# Mutating a nanobody against an Aliarcobacter GGDEF domain

The surface this nanobody covers is the face of a helix and a neighboring strand on its target, a GGDEF domain-containing protein from Aliarcobacter. Structures and outcomes alike are computed rather than measured, with each mutation's effect inferred from the predicted interface.

Target: MDYFKKVNDNFGHQIGDEVLIESAQVLSKNIRNVDILGRWGGEEFLVICPETKIEDAIKVASHINAAIKLHKFTTYPNTVTISLGVATFSKHIKNVDDIILNADKALYQAKEEGRDKVIAFYE

Starting nanobody: QVQLQESGGGLVQAGGSLRLSCKASGITFSLYQMTWYRQAPGKERELVALILFDGTIMTVDSVKGRFTISRDNVQNTVYLEMNNLKPEDTAVYYCNANLNGRGLDYWGQGTQVTVSS

Numbering runs sequentially along each chain, without an antibody scheme. At the start, the binder's CDR2 and nearby framework lie on the target helix, from K59 to L70, while CDR3 reaches target K117 to Y122. Each trial mutates the incumbent, the best design so far, and is compared with it.

## Trial 1: N to P at position 100

How does predicted binding shift, if at all, with this CDR3 mutation?

Result: It shifts upward. Binder N100 hydrogen-bonds to target S62, whereas proline only grazes target I58, S62 and V118. The contacts don't explain the gain, though proline may stiffen the loop in a useful shape. This variant becomes the incumbent.

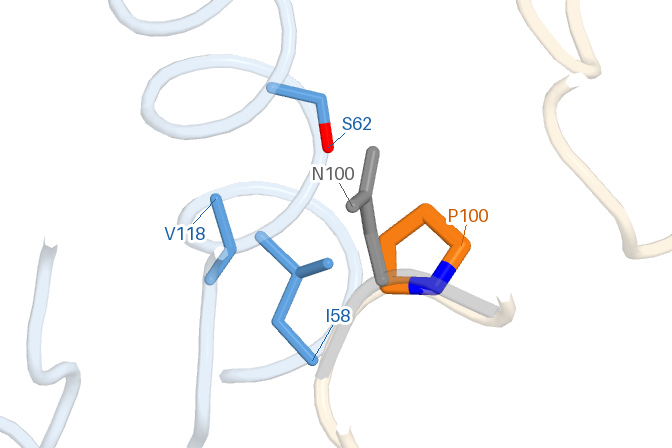
N to P at position 100 near target I58, S62 and V118, with the old side chain gray, the new one orange and the target blue. Throughout, dashed lines are the polar contacts of just the one model drawn; the text goes by what most predictions agree on, which may be fewer bonds.

## Trial 2: L to G at position 52, G to Q at position 101

Does this pair disrupt the modelled association with the target?

Result: Yes, severely. In the incumbent, CDR2's L52 rests on target H63, and CDR3's G101 forms backbone hydrogen bonds with the backbone of target V118 and A120. The variant has no reliable pose. Lost packing or a crowded strand could be responsible, and the incumbent stays.

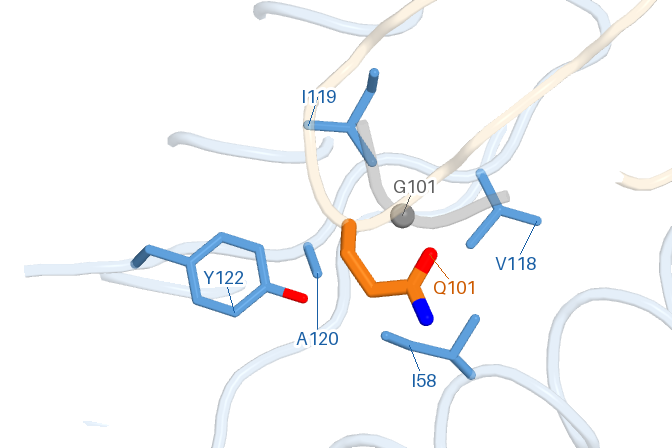
G to Q at position 101, with target I58, V118, I119, A120 and Y122.

## Trial 3: L to V at position 50, F to L at position 53

Are these CDR2 mutations predicted to make the binder stickier?

Result: Yes, likely stickier. Binder L50 packs against target A66 and L70, while valine just brushes A66. Binder F53 leans on target K59, while leucine finds no lasting partner. Elsewhere, binder Y37 gains a hydrogen bond to target K69, and binder D105 a salt bridge to target K117. Smaller side chains may let the binder settle differently, though neither mutation can be credited alone. Both carry forward.

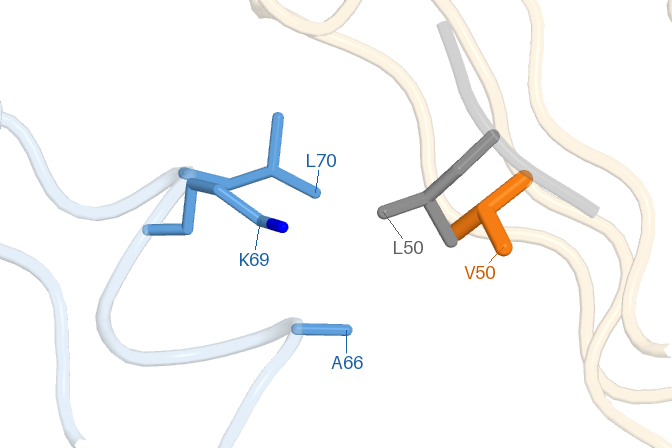
L to V at position 50, with target A66, K69 and L70.

## Trial 4: T to L at position 56, P to E at position 100

Suppose someone swaps these in. Is that an upgrade for predicted binding?

Result: No, a downgrade. In CDR2, leucine lies against target H63 as threonine does. Binder E100 restores a hydrogen bond to target S62, but the salt bridge from binder D105 disappears. Losing proline's rigidity may be the cost, although the mutations cannot be separated. The incumbent stays.

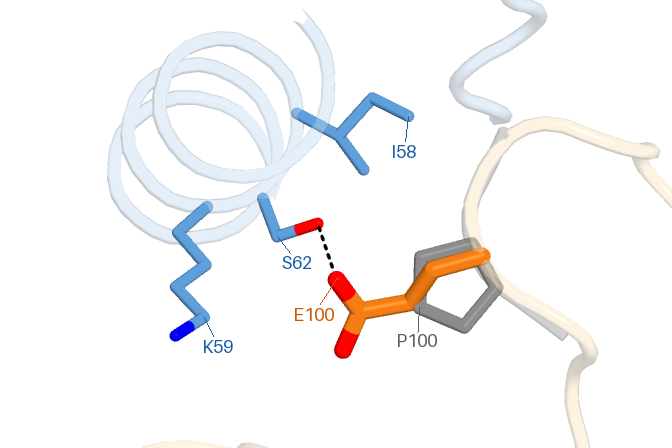
P to E at position 100, with target I58, K59 and S62.

## Trial 5: T to F at position 56, G to E at position 103

Which way, if any, does computed binding shift with this pair?

Result: It shifts sharply downward. Binder F56 keeps the contact with target H63, and binder M58 gains one with target A67. In CDR3, the backbone hydrogen bond from G103 to target K117 gives way to a glutamate pressed against target E113. Repulsion between these acids is a plausible cause, and neither mutation is kept.

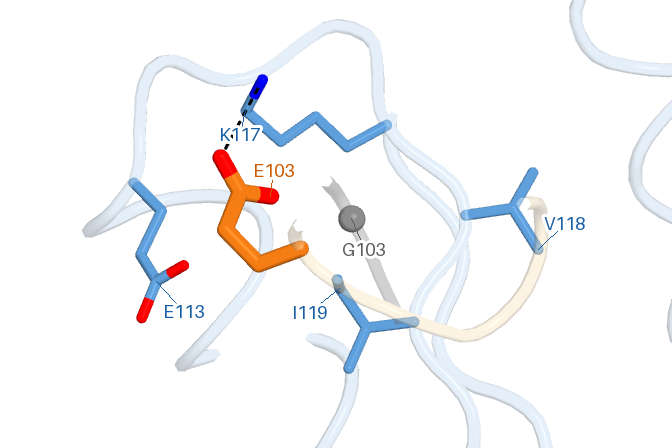
G to E at position 103, with target E113, K117, V118 and I119.

## Trial 6: G to E at position 103

On its own, does this mutation disrupt the predicted association?

Result: Yes, severely. Binder E103 lies against target E113 and I119, again bringing like charges together. The backbone bond to target K117 is lost, as is binder D105's salt bridge. This mutation is thus enough for a large drop without any change at position 56. The incumbent stays.

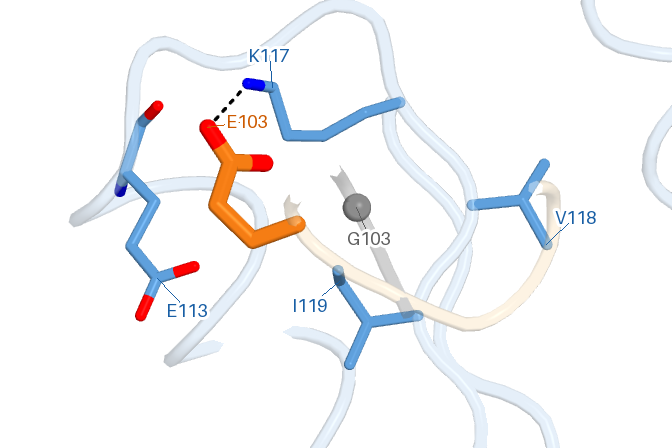
G to E at position 103 alone, with target E113, K117, V118 and I119.

## Trial 7: T to I at position 56, T to L at position 59

Should these CDR2 mutations be expected to make the binder stickier?

Result: No, likely about the same. Binder position 56 still sits on target H63, and binder position 59 still only skims target L70. The more hydrophobic side chains find no new partners, which may be why they add nothing. Neither is kept.

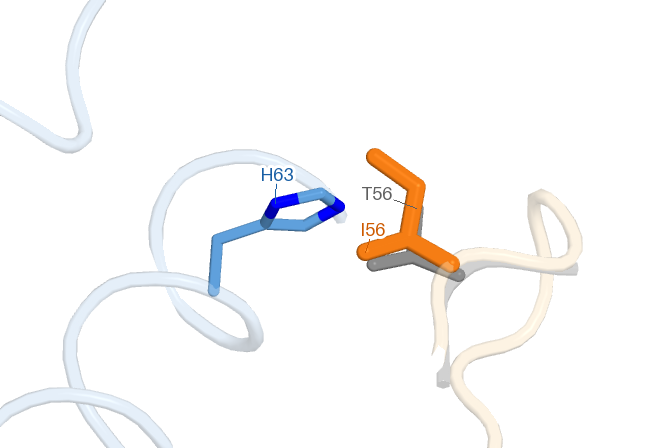
T to I at position 56, with target H63.

## Trial 8: L to T at position 52

Would swapping this in be an upgrade for modelled binding?

Result: No, a large downgrade. Threonine still contacts target H63, as leucine does, while binder D105 loses its salt bridge. The contacts alone don't account for so large a drop, but a shorter, more polar side chain probably covers the histidine ring less well. The incumbent keeps L52.

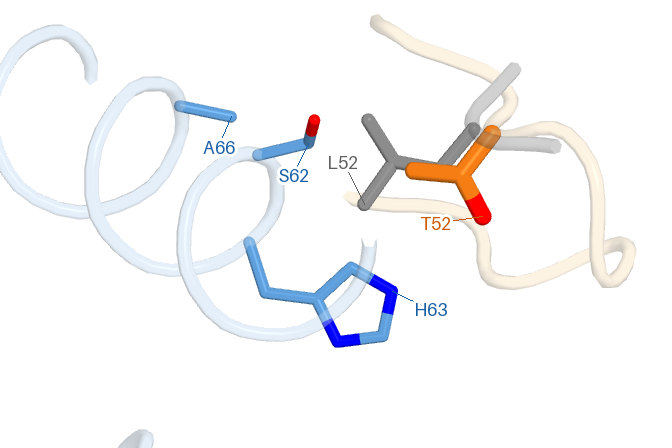
L to T at position 52, with target S62, H63 and A66.

## Trial 9: T to I at position 59

Does predicted binding shift with this mutation?

Result: It doesn't shift appreciably. Like threonine and leucine at this binder position, isoleucine makes only glancing contact with target L70. The side chain seems too peripheral to matter much, and the incumbent stays.

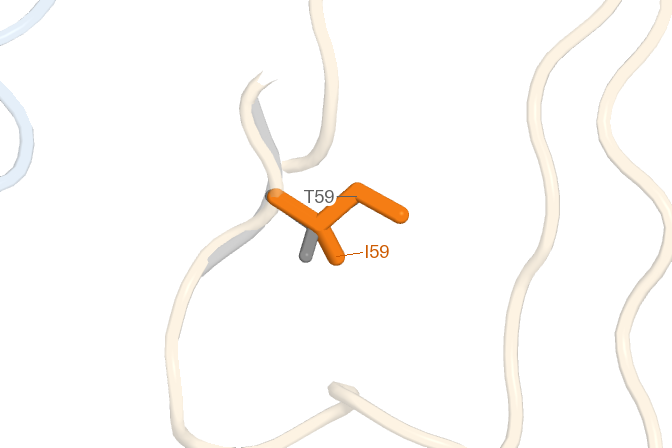
T to I at position 59, with no target residue close enough to be drawn.

## Trial 10: G to E at position 101

Does this mutation disrupt the computed association?

Result: Yes, severely. Binder G101 pairs with the backbone of target V118 and A120, but with glutamate the complex cannot be modelled with confidence. Glycine has no side chain and can adopt unusual backbone angles, and such a close approach may need either property. G101 is retained.

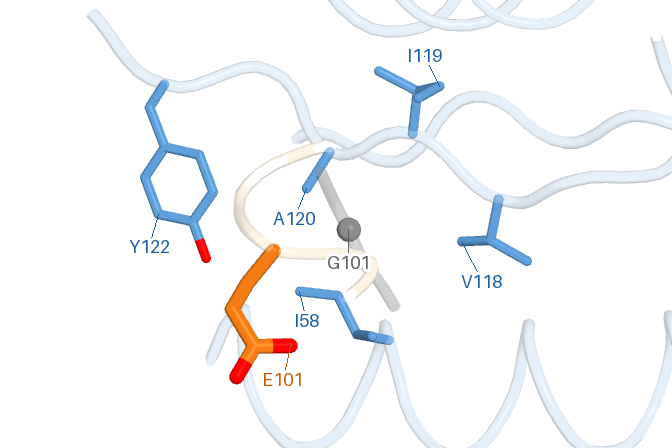
G to E at position 101, with target I58, V118, I119, A120 and Y122.

## Trial 11: G to W at positions 101 and 103

Are these tryptophans predicted to make the binder stickier?

Result: No, likely far less sticky. Both binder glycines bond to the target through their backbones, G101 to V118 and A120, and G103 to K117. With tryptophans, no dependable pose emerges. The bulky rings probably hold CDR3 away from the strand, though their separate effects are unknown. The incumbent stays.

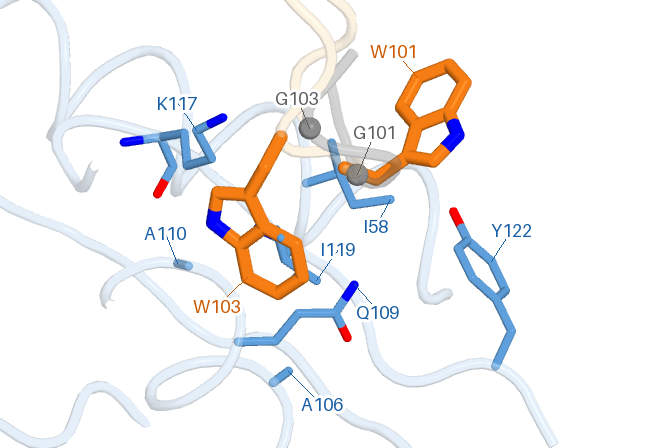
G to W at positions 101 and 103, laid onto the incumbent's pose, with target residues including I58, K117, I119 and Y122.

## Trial 12: G to F at position 101

Suppose phenylalanine goes in here. Is that a predicted upgrade?

Result: No, a large downgrade. The backbone pairing with target V118 and A120 again gives way to an uncertain pose. An acid and an uncharged ring each do this alone, which points to space or backbone shape more than charge. The incumbent keeps its glycine.

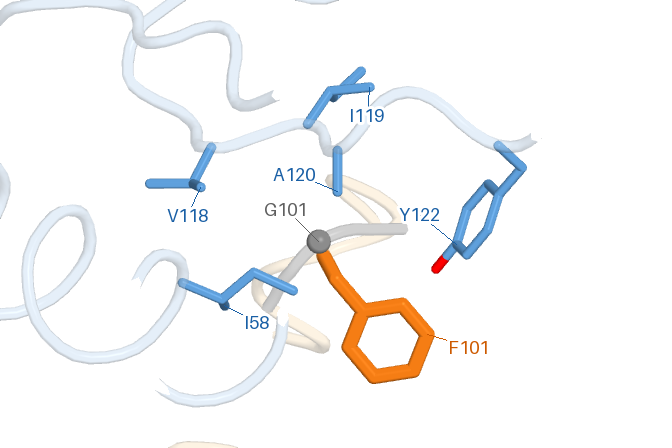
G to F at position 101, with target I58, V118, I119, A120 and Y122.

## Trial 13: P to K at position 100, G to Y at position 103

How does modelled binding shift, if at all, with these mutations?

Result: It shifts far downward. The incumbent's P100 lightly touches the target and its G103 bonds to target K117, but the variant cannot be placed reliably. A looser loop or a crowded position 103 could explain this. Neither mutation is kept.

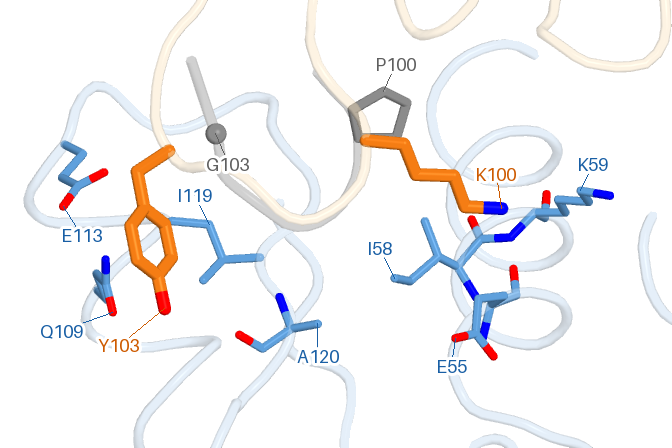
P to K at position 100 and G to Y at position 103, laid onto the incumbent's pose, with target residues including I58, K59, E113 and I119.

## Trial 14: L to F at position 52, D to E at position 54

Does this CDR2 pair disrupt the predicted association?

Result: No, association is promoted. Where binder L52 rests on target H63 alone, phenylalanine spans S62, H63 and A66. Binder E54 keeps aspartate's hydrogen bond to H63, and its longer side chain packs against target K59. Binder E44 gains a hydrogen bond to the backbone of target T79, and binder M58 reaches target A67.

Broader coverage of the helix may explain the gain, though the credit cannot be divided. Binder D105's salt bridge is lost here too, so it appears dispensable. This variant becomes the incumbent.

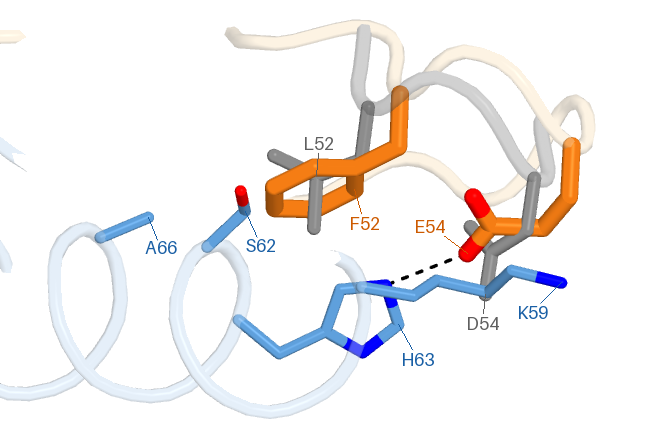
L to F at position 52 and D to E at position 54, with target K59, S62, H63 and A66.

## Trial 15: P to N at position 100, R to G at position 102

Are these CDR3 mutations expected to make the binder stickier?

Result: No, likely less sticky. Binder N100 regains its hydrogen bond to target S62 and packs against target I58. Binder R102 lies on target Y122, whereas glycine only brushes target V118 and I119. The decline agrees with the earlier preference for proline, but losing arginine may contribute. The incumbent stays.

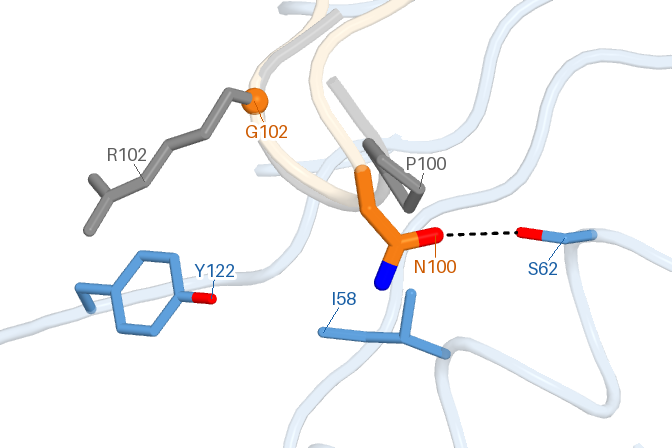
P to N at position 100 and R to G at position 102, with target I58, S62 and Y122.

## Trial 16: R to E at position 102

Would this charge reversal be an upgrade for computed binding?

Result: No, more of a wash. Arginine's packing on target Y122 becomes faint contact with target E113, V118, I119 and Y122, and binder E54 slips off target K59. Neither those packing contacts nor the positive charge seems essential. The incumbent keeps R102.

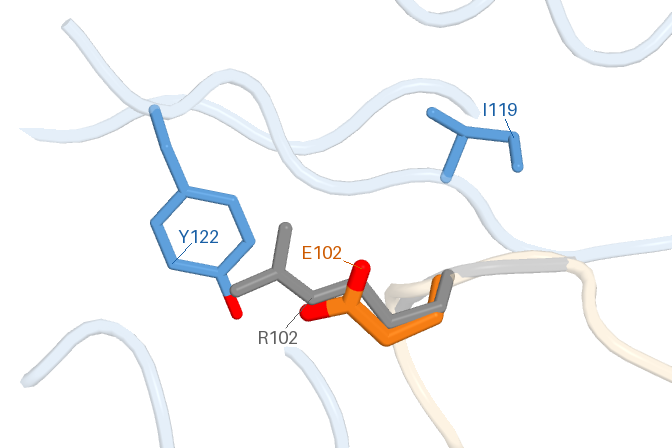
R to E at position 102, with target I119 and Y122.

## Trial 17: M to H at position 58

How does predicted binding shift, if at all, with this CDR2 mutation?

Result: It shifts steeply downward. Binder M58 stretches across target H63, A66, A67 and L70, while histidine retains only L70. Binder E54 also loses its contact with target K59. A flexible, nonpolar chain probably suits this largely hydrophobic patch better than a rigid, polar ring. The incumbent stays.

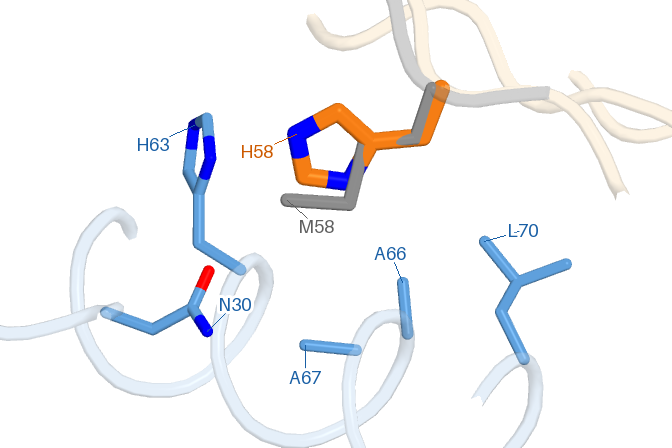
M to H at position 58, with target N30, H63, A66, A67 and L70.

## What this target wants from a binder

The best design is the variant from trial 14, carrying V50, L53 and P100 along with F52 and E54. It is predicted to bind far better than the starting nanobody, with moderate confidence in its interface.

Final nanobody: QVQLQESGGGLVQAGGSLRLSCKASGITFSLYQMTWYRQAPGKERELVAVIFLEGTIMTVDSVKGRFTISRDNVQNTVYLEMNNLKPEDTAVYYCNANLPGRGLDYWGQGTQVTVSS

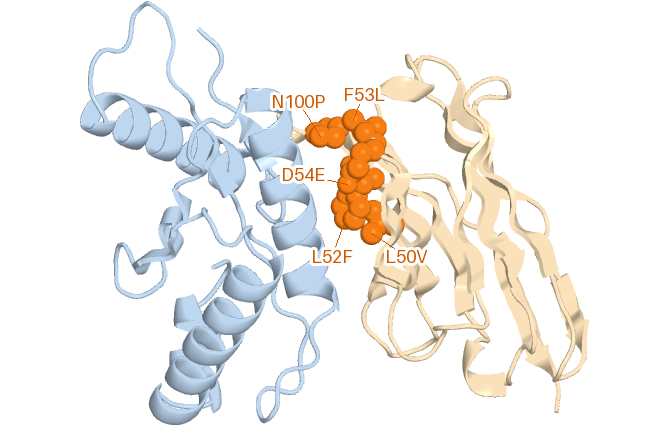
The final complex, with the target pale blue, the binder pale orange and the side chains that differ from the start as orange spheres.

Along the target helix, the predictions favor broad nonpolar coverage: a large hydrophobic residue at binder position 52 over target H63, and methionine at binder position 58 reaching toward target L70. Binder E54 hydrogen-bonds to H63, though its benefit is untested apart from F52. In the binder's framework, L47 and V60 add packing around target L70, while Y37 and E44 bond to target K69 and T79.

Along the target strand, the predictions favor backbone contact, with glycine at binder positions 101 and 103 and proline at 100. Binder positions 56, 59 and 102 tolerate some change without gain. They argue against a side chain at binder position 101, an acid at 103 beside target E113, a small polar residue at 52, and histidine at 58.